The target was RNA polymerase subunit sigma from Bacillales.

Target sequence: MNNDKEDQPSLDLKLAVEKVQSGDISAFPMIIRHLQKNILLYCYYLLEDQAEAEDAAQDIFIKCLRRIQDYVPTASFSAWVYKIAHNHCIDLIKKRNRMRQMLSQYRRERAEEDKGNKYTDQIIQLLEKLNTEEKRILLLRALEEYSFDEIGAIMDLKPATVRKKYERIRKKIVKREVQGGRQYEHSLRG

Starting minibinder sequence: SMTPEEKKARRAAIRAELKRLTYEAFDTKMDKSLSKEEKKKKLDEVDEEFNKVLEEILAEDDPDYDDVLLLAAVFAPIIKLAR

This is the structural model for those sequences.
């Protein structure tokens, strides 16, 4: 089994999924290797706790293995895993928000590390205007470059709704004057 | 001056660099074989490189760079959390 395949990850992933669905569970570690880093990063971004993110990622892959027979390749397998991760992280974020109100000193030691990062800190403050749903849309776009159709399938939203939310987020982050007409930029149509 | 195709290629390169730096910060944070001092040194280097990319993005007055600015904004918290 190849250990590291950066060039053709989607093909290797597809073959591993088919093997596990046919009963060859020994192919499941390949699935984990392909997806673990980005799933863990997704969890870490949303939960902001390394141990909680590691636990969440483990739970997500256990769920994937248990439910892998439910996967139908009408969407990519990675998108199917992110749907499980999305639902799992919603539950953890709700639980964490209640615990966070009781444990308000959760992040105090990070306040000492803002030297030399002025642009980074300014950009992070822009994200404080965004709710959890908006952050998830951005993160899926950034990590996986999912289309609005794929994000919609992951988050149970219509693609048009995802597009509208994404454009609203862009306006919040990057303030631009609206040019004449209703649509502002379509750089791909230039 | 750059052609539209050259600008598009530069934006793609910026996306790749932002992603690479973000994964490097994350991998450094998660690497249990590194000492605190080794992590700090690597993360300081990542922070410096990330800031240089941000300066390039912010220096551009081209609206087509808004998407790479948004990407940098999404990735910046990951870099900060790694510290």
């Amino acid at each position: 089994m190849n250990n590291d395949k950066e060039d053709q990850p989607s093909l290797d992933l597809k073959l591993a999924v088919e093997k596990v669905q046919s009963g060859d569970i020994s192919a499941f570690p390949m699935i984990i290797r392909h997806l673990q880093k980005n799933i863990l990063l997704y969890c870490y971004y949303l939960l902001e706790d390394q141990a909680e993110a590691e636990d969440a990622a483990q739970d997500i892959f256990i769920k994937c293995l248990r439910r892998i027979q439910d996967y139908v390749p009408t969407a990519s397998f990675s998108a199917w895993v992110y749907k499980i991760a999305h639902n799992h992280c919603i539950d953890l974020i709700k639980k964490r928000n209640r615990m966070r109100q009781m444990l308000s000193q959760y992040r105090r030691e990070r306040a000492e590390e803002d030297k030399g990062n002025k642009y980074t800190d300014q950009i992070i403050q822009l994200l404080e205007k965004l709710n959890t749903e908006e952050k998830r849309i951005l993160l899926l776009r950034a990590l996986e470059e999912y289309s609005f159709d794929e994000i919609g399938a992951i988050m149970d939203l219509k693609p048009a709704t995802v597009r509208k939310k994404y454009e609203r987020i862009r306006k919040k982050i990057v303030k631009r004057e609206v040019q004449g007409g209703r649509q502002y930029e379509h750089s791909l149509r230039g | 001056s750059m052609t539209p195709e050259e600008k598009k290629a530069r934006r793609a390169a910026i996306r790749a660099e932002l992603k690479r730096l973000t994964y490097e910060a994350f991998d450094t944070k998660m690497d249990k074989s590194l000492s605190k001092e080794e992590k700090k040194k690597k993360l300081d280097e990542v922070d410096e490189e990330f800031n240089k990319v941000l300066e390039e993005i912010l220096a551009e007055d081209d609206p087509d760079y808004d998407d790479v600015l948004l990407l940098a904004a999404v990735f910046a918290p990951i870099i900060k959390l790694a510290r």

All structures were computed rather than measured, so every effect on binding is a prediction.

The first variant carried Asp47Thr in helix 2 of the binder, where the aspartate only grazed the target's Asn117. The substitution was predicted to leave binding essentially as it was. Thr47 made no lasting contact with the target, suggesting that a small polar residue here had little to gain or lose. The starting design remained the parent, the design on which the next variant was built.

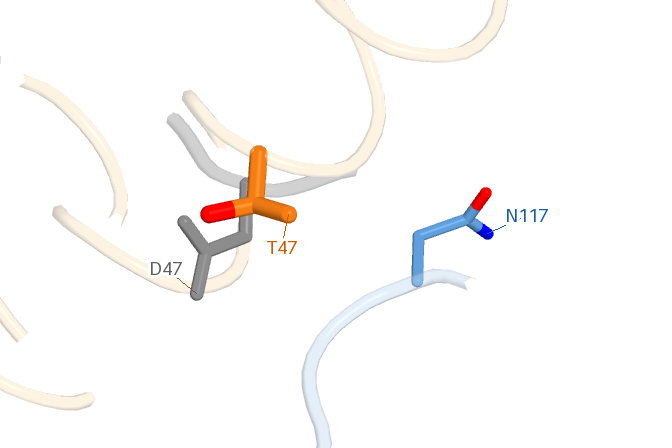
Asp47Thr beside target Asn117, with the old side chain in gray, the new one in orange and the target in blue. Each close-up shows one of several predicted models, with close polar atoms joined by dashes; the description keeps to bonds found in a majority of the models.

Lys80Ala shortened a helix 3 residue that formed a salt bridge with target Asp121 and lay against target Ile124. This variant was a weaker predicted binder than the parent. Ala80 reached neither partner, and the binder's Ala73 and Ala76 lost their contacts with target Ile123 and Ile124, respectively. A lysine offers both a charge and a stretch of hydrocarbon, and because alanine removed both, this variant alone could not show which mattered. Lys80 was retained.

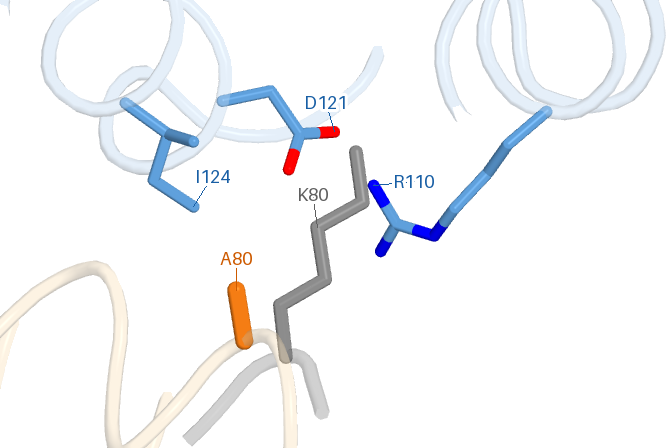
Lys80Ala with target Arg110, Asp121 and Ile124.

Ile78Glu, also in helix 3, replaced a side chain that rested on target Leu41 and Tyr45. With this substitution, binding was expected to weaken greatly. Glu78 still touched both residues, as well as target Tyr44, but the binder shifted on the target. Its Asp67 gained a hydrogen bond to target Tyr166, while its Leu81 lost a backbone hydrogen bond to Tyr44 and its packing against target Tyr44 and Glu48. The likely cause was the cost of stripping water from a carboxylate among largely nonpolar neighbors. The parent was kept.

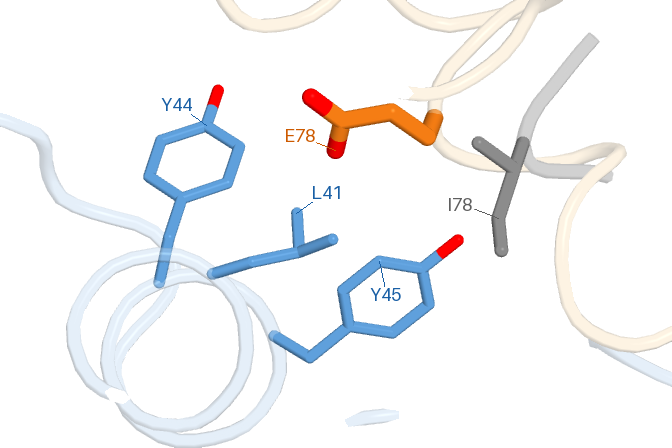
Ile78Glu with target Leu41, Tyr44 and Tyr45.

In helix 1, Met30Phe exchanged a flexible side chain, which touched target Tyr44 and Gln50, for an aromatic one. For this variant, predicted binding was stronger than the parent's. Phe30 preserved both contacts and extended to target Leu40 and Glu54, and elsewhere the binder's Leu69 met target Ile123. The broad, rigid ring probably covered this helical surface more fully than methionine and gave up less freedom of motion in doing so. The Met30Phe variant became the parent.

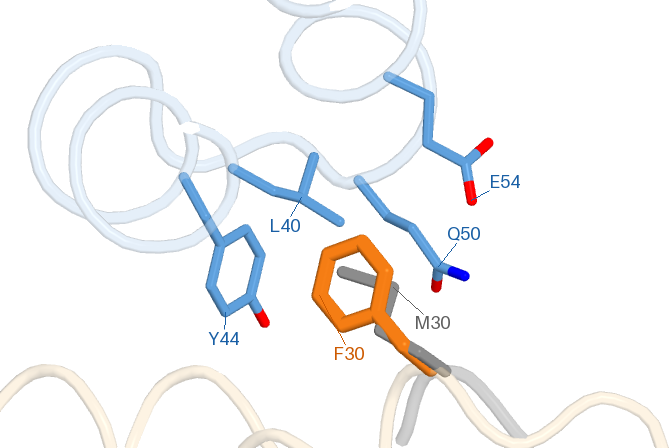
Met30Phe with target Leu40, Tyr44, Gln50 and Glu54.

One helical turn away, Phe26Val replaced a binder ring that lay against target Lys37, Leu40, Leu41 and Tyr44. The variant was predicted to bind less tightly than its parent. Val26 reached only Leu41, and the backbone hydrogen bond from binder Val74 to target Tyr45 disappeared. Valine was hydrophobic but apparently too short to span the patch, and the substitution was discarded.

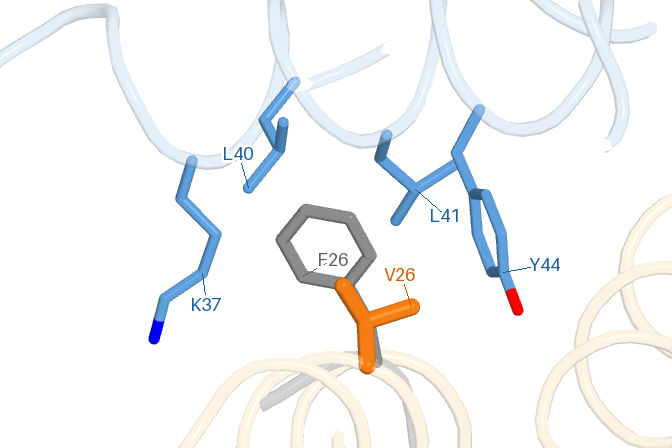
Phe26Val with target Lys37, Leu40, Leu41 and Tyr44.

Phe26Tyr added a hydroxyl to the same ring, in its site between target Lys37 and Tyr44. This substitution sharply weakened predicted binding. Tyr26 stayed in touch with target Leu40 and Leu41 but not with Lys37 or Tyr44. The hydrogen bonds from binder Asn51 to the backbone of target Tyr119 and from binder Val74 to target Tyr45 were also lost. The hydroxyl may have found neither room nor a polar partner, displacing the ring. The parent was unchanged.

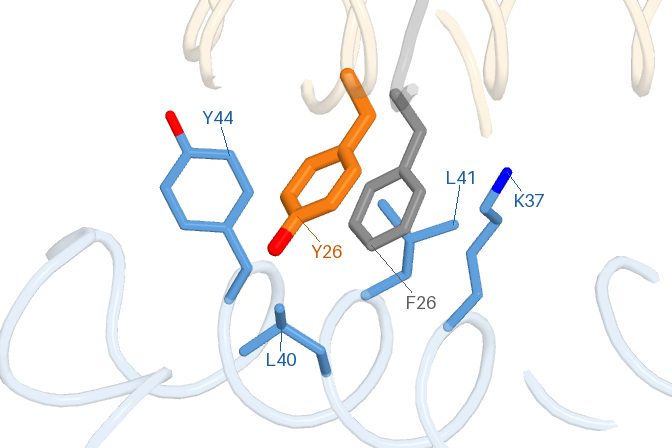
Phe26Tyr with target Lys37, Leu40, Leu41 and Tyr44.

Phe26Leu presented the same target patch with an aliphatic side chain longer than valine. The resulting binder had lower predicted affinity than the parent. Like valine, Leu26 touched only target Leu41. The binder's Phe75 picked up target Leu143, but its Asn51 lost the hydrogen bond to target Tyr119 and its Leu69 parted from target Ile123. Hydrophobicity alone seemed unable to replace the reach and flat face of the ring, and Phe26 stayed.

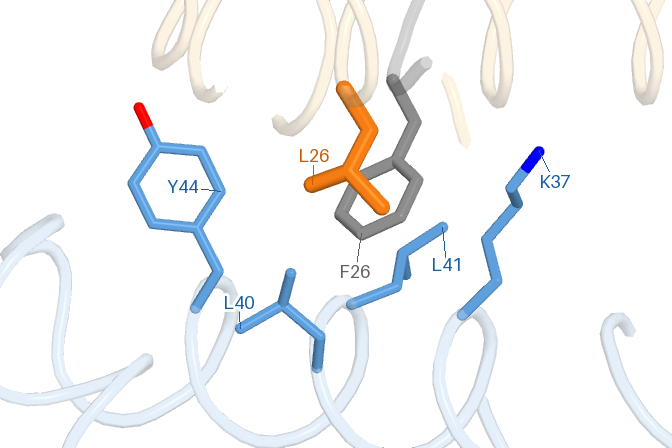
Phe26Leu with target Lys37, Leu40, Leu41 and Tyr44.

In helix 2, Leu54Met altered a binder residue seated against target Tyr119, Thr120 and Ile123. With methionine in place, the hold on the target was expected to weaken. Met54 kept Tyr119 and Ile123 but not Thr120. The binder also lost the Asn51 hydrogen bond to Tyr119, the Leu69 contact with Ile123 and the Leu70 contact with target Leu138. The longer side chain may have held neighboring parts of the interface apart. It was not carried forward.

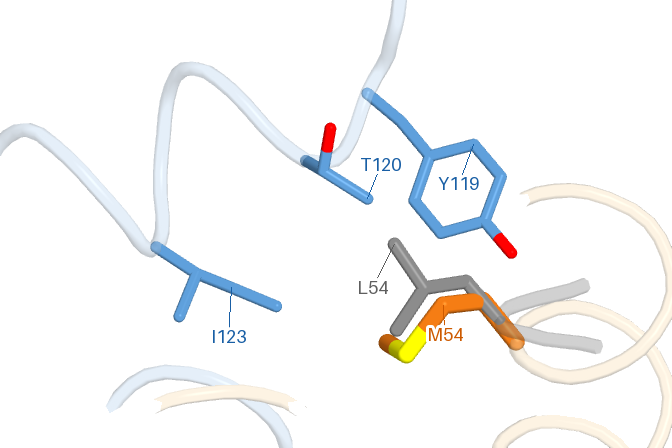
Leu54Met with target Tyr119, Thr120 and Ile123.

Asp47Lys reversed the charge of a helix 2 residue that, in the current parent, formed a salt bridge with target Lys118. For this variant, predicted binding was far weaker than the parent's. Lys47 lay against target Asn117 with no salt bridge, and the binder's Leu69 and Ala73 both lost contact with target Ile123. Since neutral threonine had been tolerated here in the starting design, repulsion from Lys118 was a likelier explanation than loss of the acid alone. Asp47 was retained.

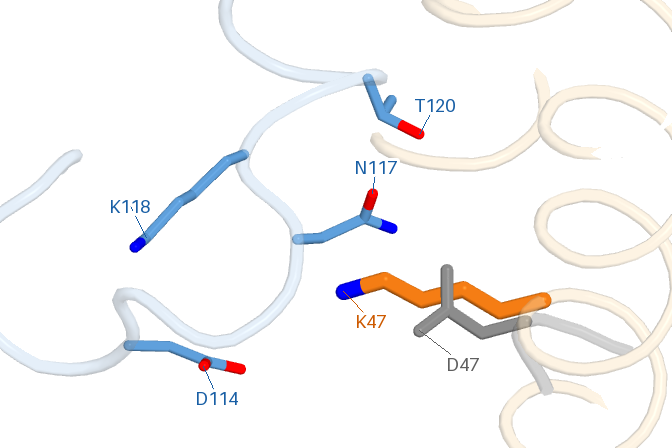
Asp47Lys with target Asp114, Asn117, Lys118 and Thr120.

Lys19Asp made the opposite charge reversal in helix 1, where the lysine donated a hydrogen bond to the backbone of target Leu143. The variant was modelled as binding less tightly than the parent. Asp19, short and unable to donate that bond, had no stable partner on the target. Salt bridges appeared from binder Arg15 and Asp66 to target Glu145 and Arg170, respectively, but binder Leu69 and Ala73 left target Ile123, and binder Val74 lost its hydrogen bond to target Tyr45. The new charge pairs apparently did not repay these losses, and the parent stood.

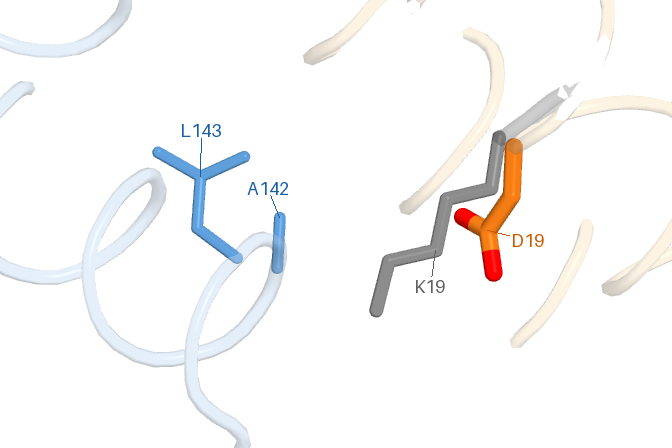
Lys19Asp with target Ala142 and Leu143.

Asn51Asp changed an amide to a carboxylate in helix 2. The asparagine touched target Lys118 and hydrogen-bonded to the backbone of target Tyr119 and Thr120. The substitution had little effect on predicted binding. Asp51 preserved both backbone bonds, added a hydrogen bond to the Thr120 side chain and leaned on Tyr119 instead of Lys118. The two residues have similar shapes and both accept hydrogen bonds, which probably made them interchangeable here. With no clear gain, Asn51 remained.

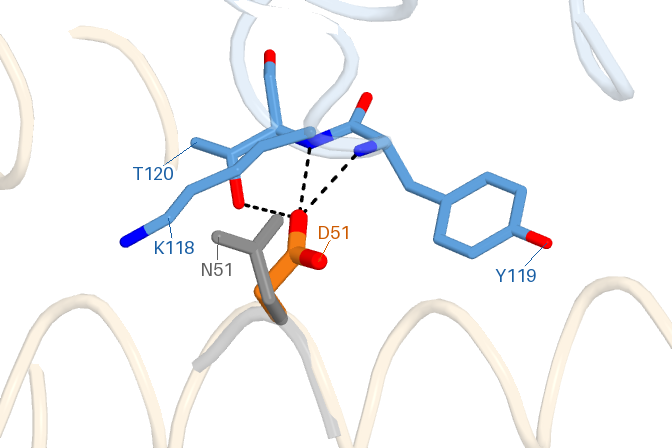
Asn51Asp with target Lys118, Tyr119 and Thr120.

Asp61Trp placed a large aromatic residue in the binder loop between helices 2 and 3, where the aspartate had no persistent contact with the target. This variant was a weaker predicted binder than the parent. Trp61 reached target Glu177, and binder Asp66 paired with target Arg170. However, binder Glu55 and Leu58 came away from target Tyr119, and binder Val74 lost its hydrogen bond to target Tyr45. Accommodating the indole at the edge may have disturbed more valuable contacts, and the substitution was dropped.

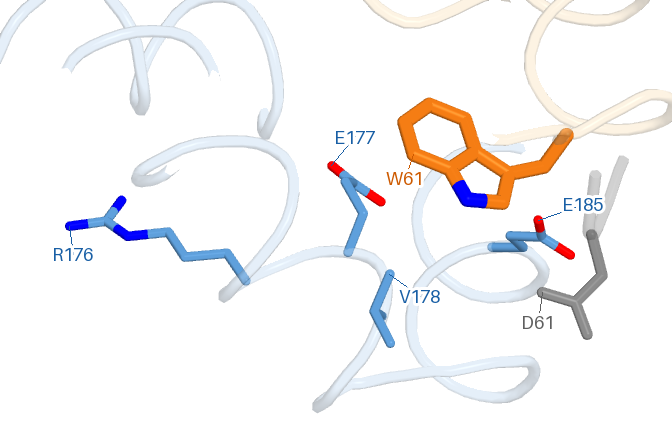
Asp61Trp with target Arg176, Glu177, Val178 and Glu185.

Phe26Gln put a polar amide in place of the helix 1 ring that covered target Lys37, Leu40, Leu41 and Tyr44. With this change, binding was expected to weaken markedly. Gln26 hydrogen-bonded to the backbone of Lys37 but packed only against Leu41, and binder Asn51 and Val74 lost their respective hydrogen bonds to target Tyr119 and Tyr45. The new polar bond seemed a poor exchange for the buried ring. Valine, tyrosine, leucine and glutamine had all given up packing against Lys37 and Tyr44, pointing to a site that favored the particular shape of phenylalanine. The parent was kept.

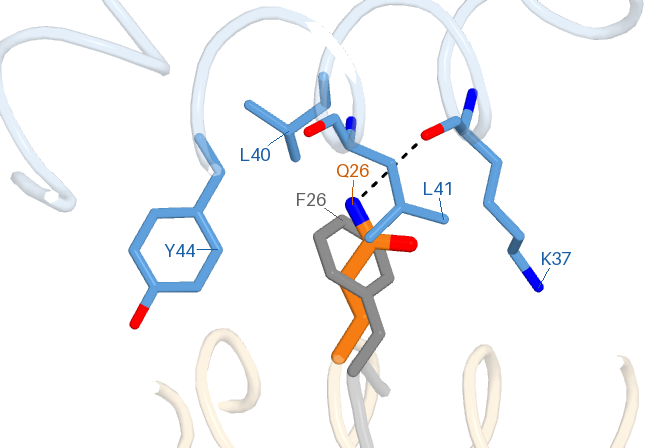
Phe26Gln with target Lys37, Leu40, Leu41 and Tyr44.

Leu54Ala reduced to a methyl group the helix 2 side chain that touched target Tyr119, Thr120 and Ile123. For this variant, binding was predicted to be stronger than the parent's. Ala54 still met Tyr119 and Ile123, while binder Leu58 gained target Gln122 and Ile123, and binder Leu69 gained target Leu126. Binder Ala73 and Pro77 lost their respective contacts with target Ile123 and Ile124. Methionine and alanine had both given up Thr120, so that contact could not explain their opposite outcomes. More plausibly, the small residue let the surrounding leucines settle closer to the target. This variant became the parent.

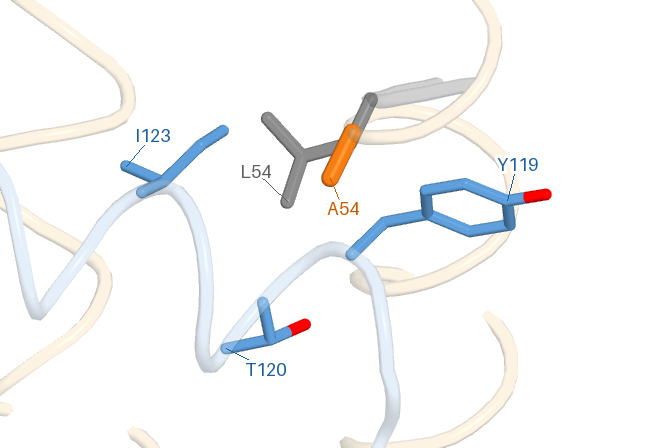
Leu54Ala with target Tyr119, Thr120 and Ile123.

Lys80Val replaced the helix 3 lysine, which in this parent formed salt bridges with target Asp114 and Asp121 and lay against target Ile124. The variant was predicted to bind about as tightly as the parent. Val80 gave up the salt bridges but kept Ile124, and binder Val74 lost contact with target Ala142. Alanine at position 80 had lost Ile124 and fared worse, so nonpolar contact probably mattered more here than charge, although the two variants came from different parents. Lys80 was retained.

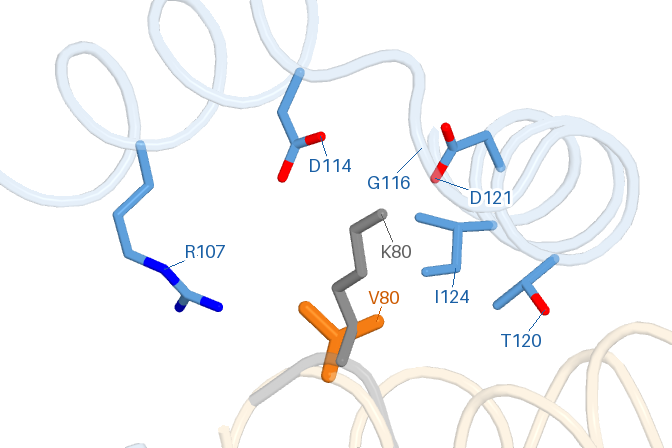
Lys80Val with target Arg107, Asp114, Gly116, Thr120, Asp121 and Ile124.

The best design overall therefore carried Met30Phe and Leu54Ala. Its predicted binding was far better than that of the starting design, and its interface was modelled with confidence.

Final minibinder sequence: SMTPEEKKARRAAIRAELKRLTYEAFDTKFDKSLSKEEKKKKLDEVDEEFNKVAEEILAEDDPDYDDVLLLAAVFAPIIKLAR

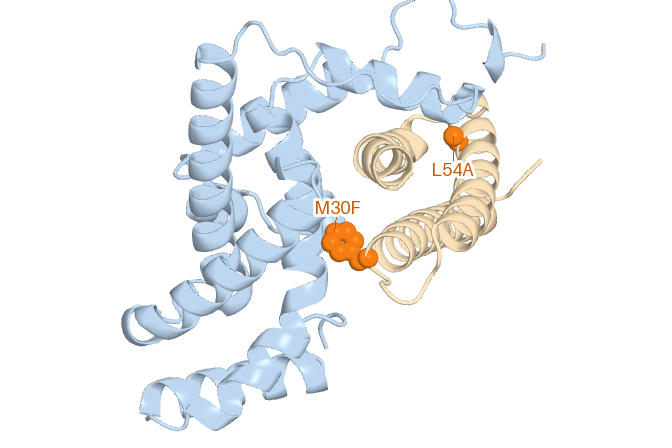
The whole final complex, with the target in pale blue, the binder in pale orange and the side chains changed by Met30Phe and Leu54Ala as orange spheres.

Taken together, the predictions favored a binder that covered the target's Leu40, Leu41, Tyr44 and Tyr45 with well-fitted nonpolar side chains. Phenylalanine was the best residue tried at binder positions 26 and 30, and isoleucine was much preferred to glutamate at 78. In helix 3, Leu69, Leu70 and Val74 lay against a second largely hydrophobic surface that included target Ile123, Leu126, Leu138, Leu139 and Ile173, although these binder positions were never varied. Opposite target Tyr119 and Ile123, the models favored a small residue at 54, with Leu58 packing alongside, and accepted either asparagine or aspartate at 51 to bond with the target backbone. Position 80 appeared to need enough hydrocarbon to reach target Ile124, with or without a charge.

The changes most strongly disfavored were a hydroxyl or amide at binder position 26, a carboxylate at 78 and a positive charge at 47, near target Lys118. Smaller aliphatic residues at 26, methionine at 54, alanine at 80, aspartate at 19 and tryptophan in the loop at 61 also lowered predicted affinity. Across these variants, preserving close nonpolar packing generally served the binder better than acquiring an extra salt bridge or hydrogen bond.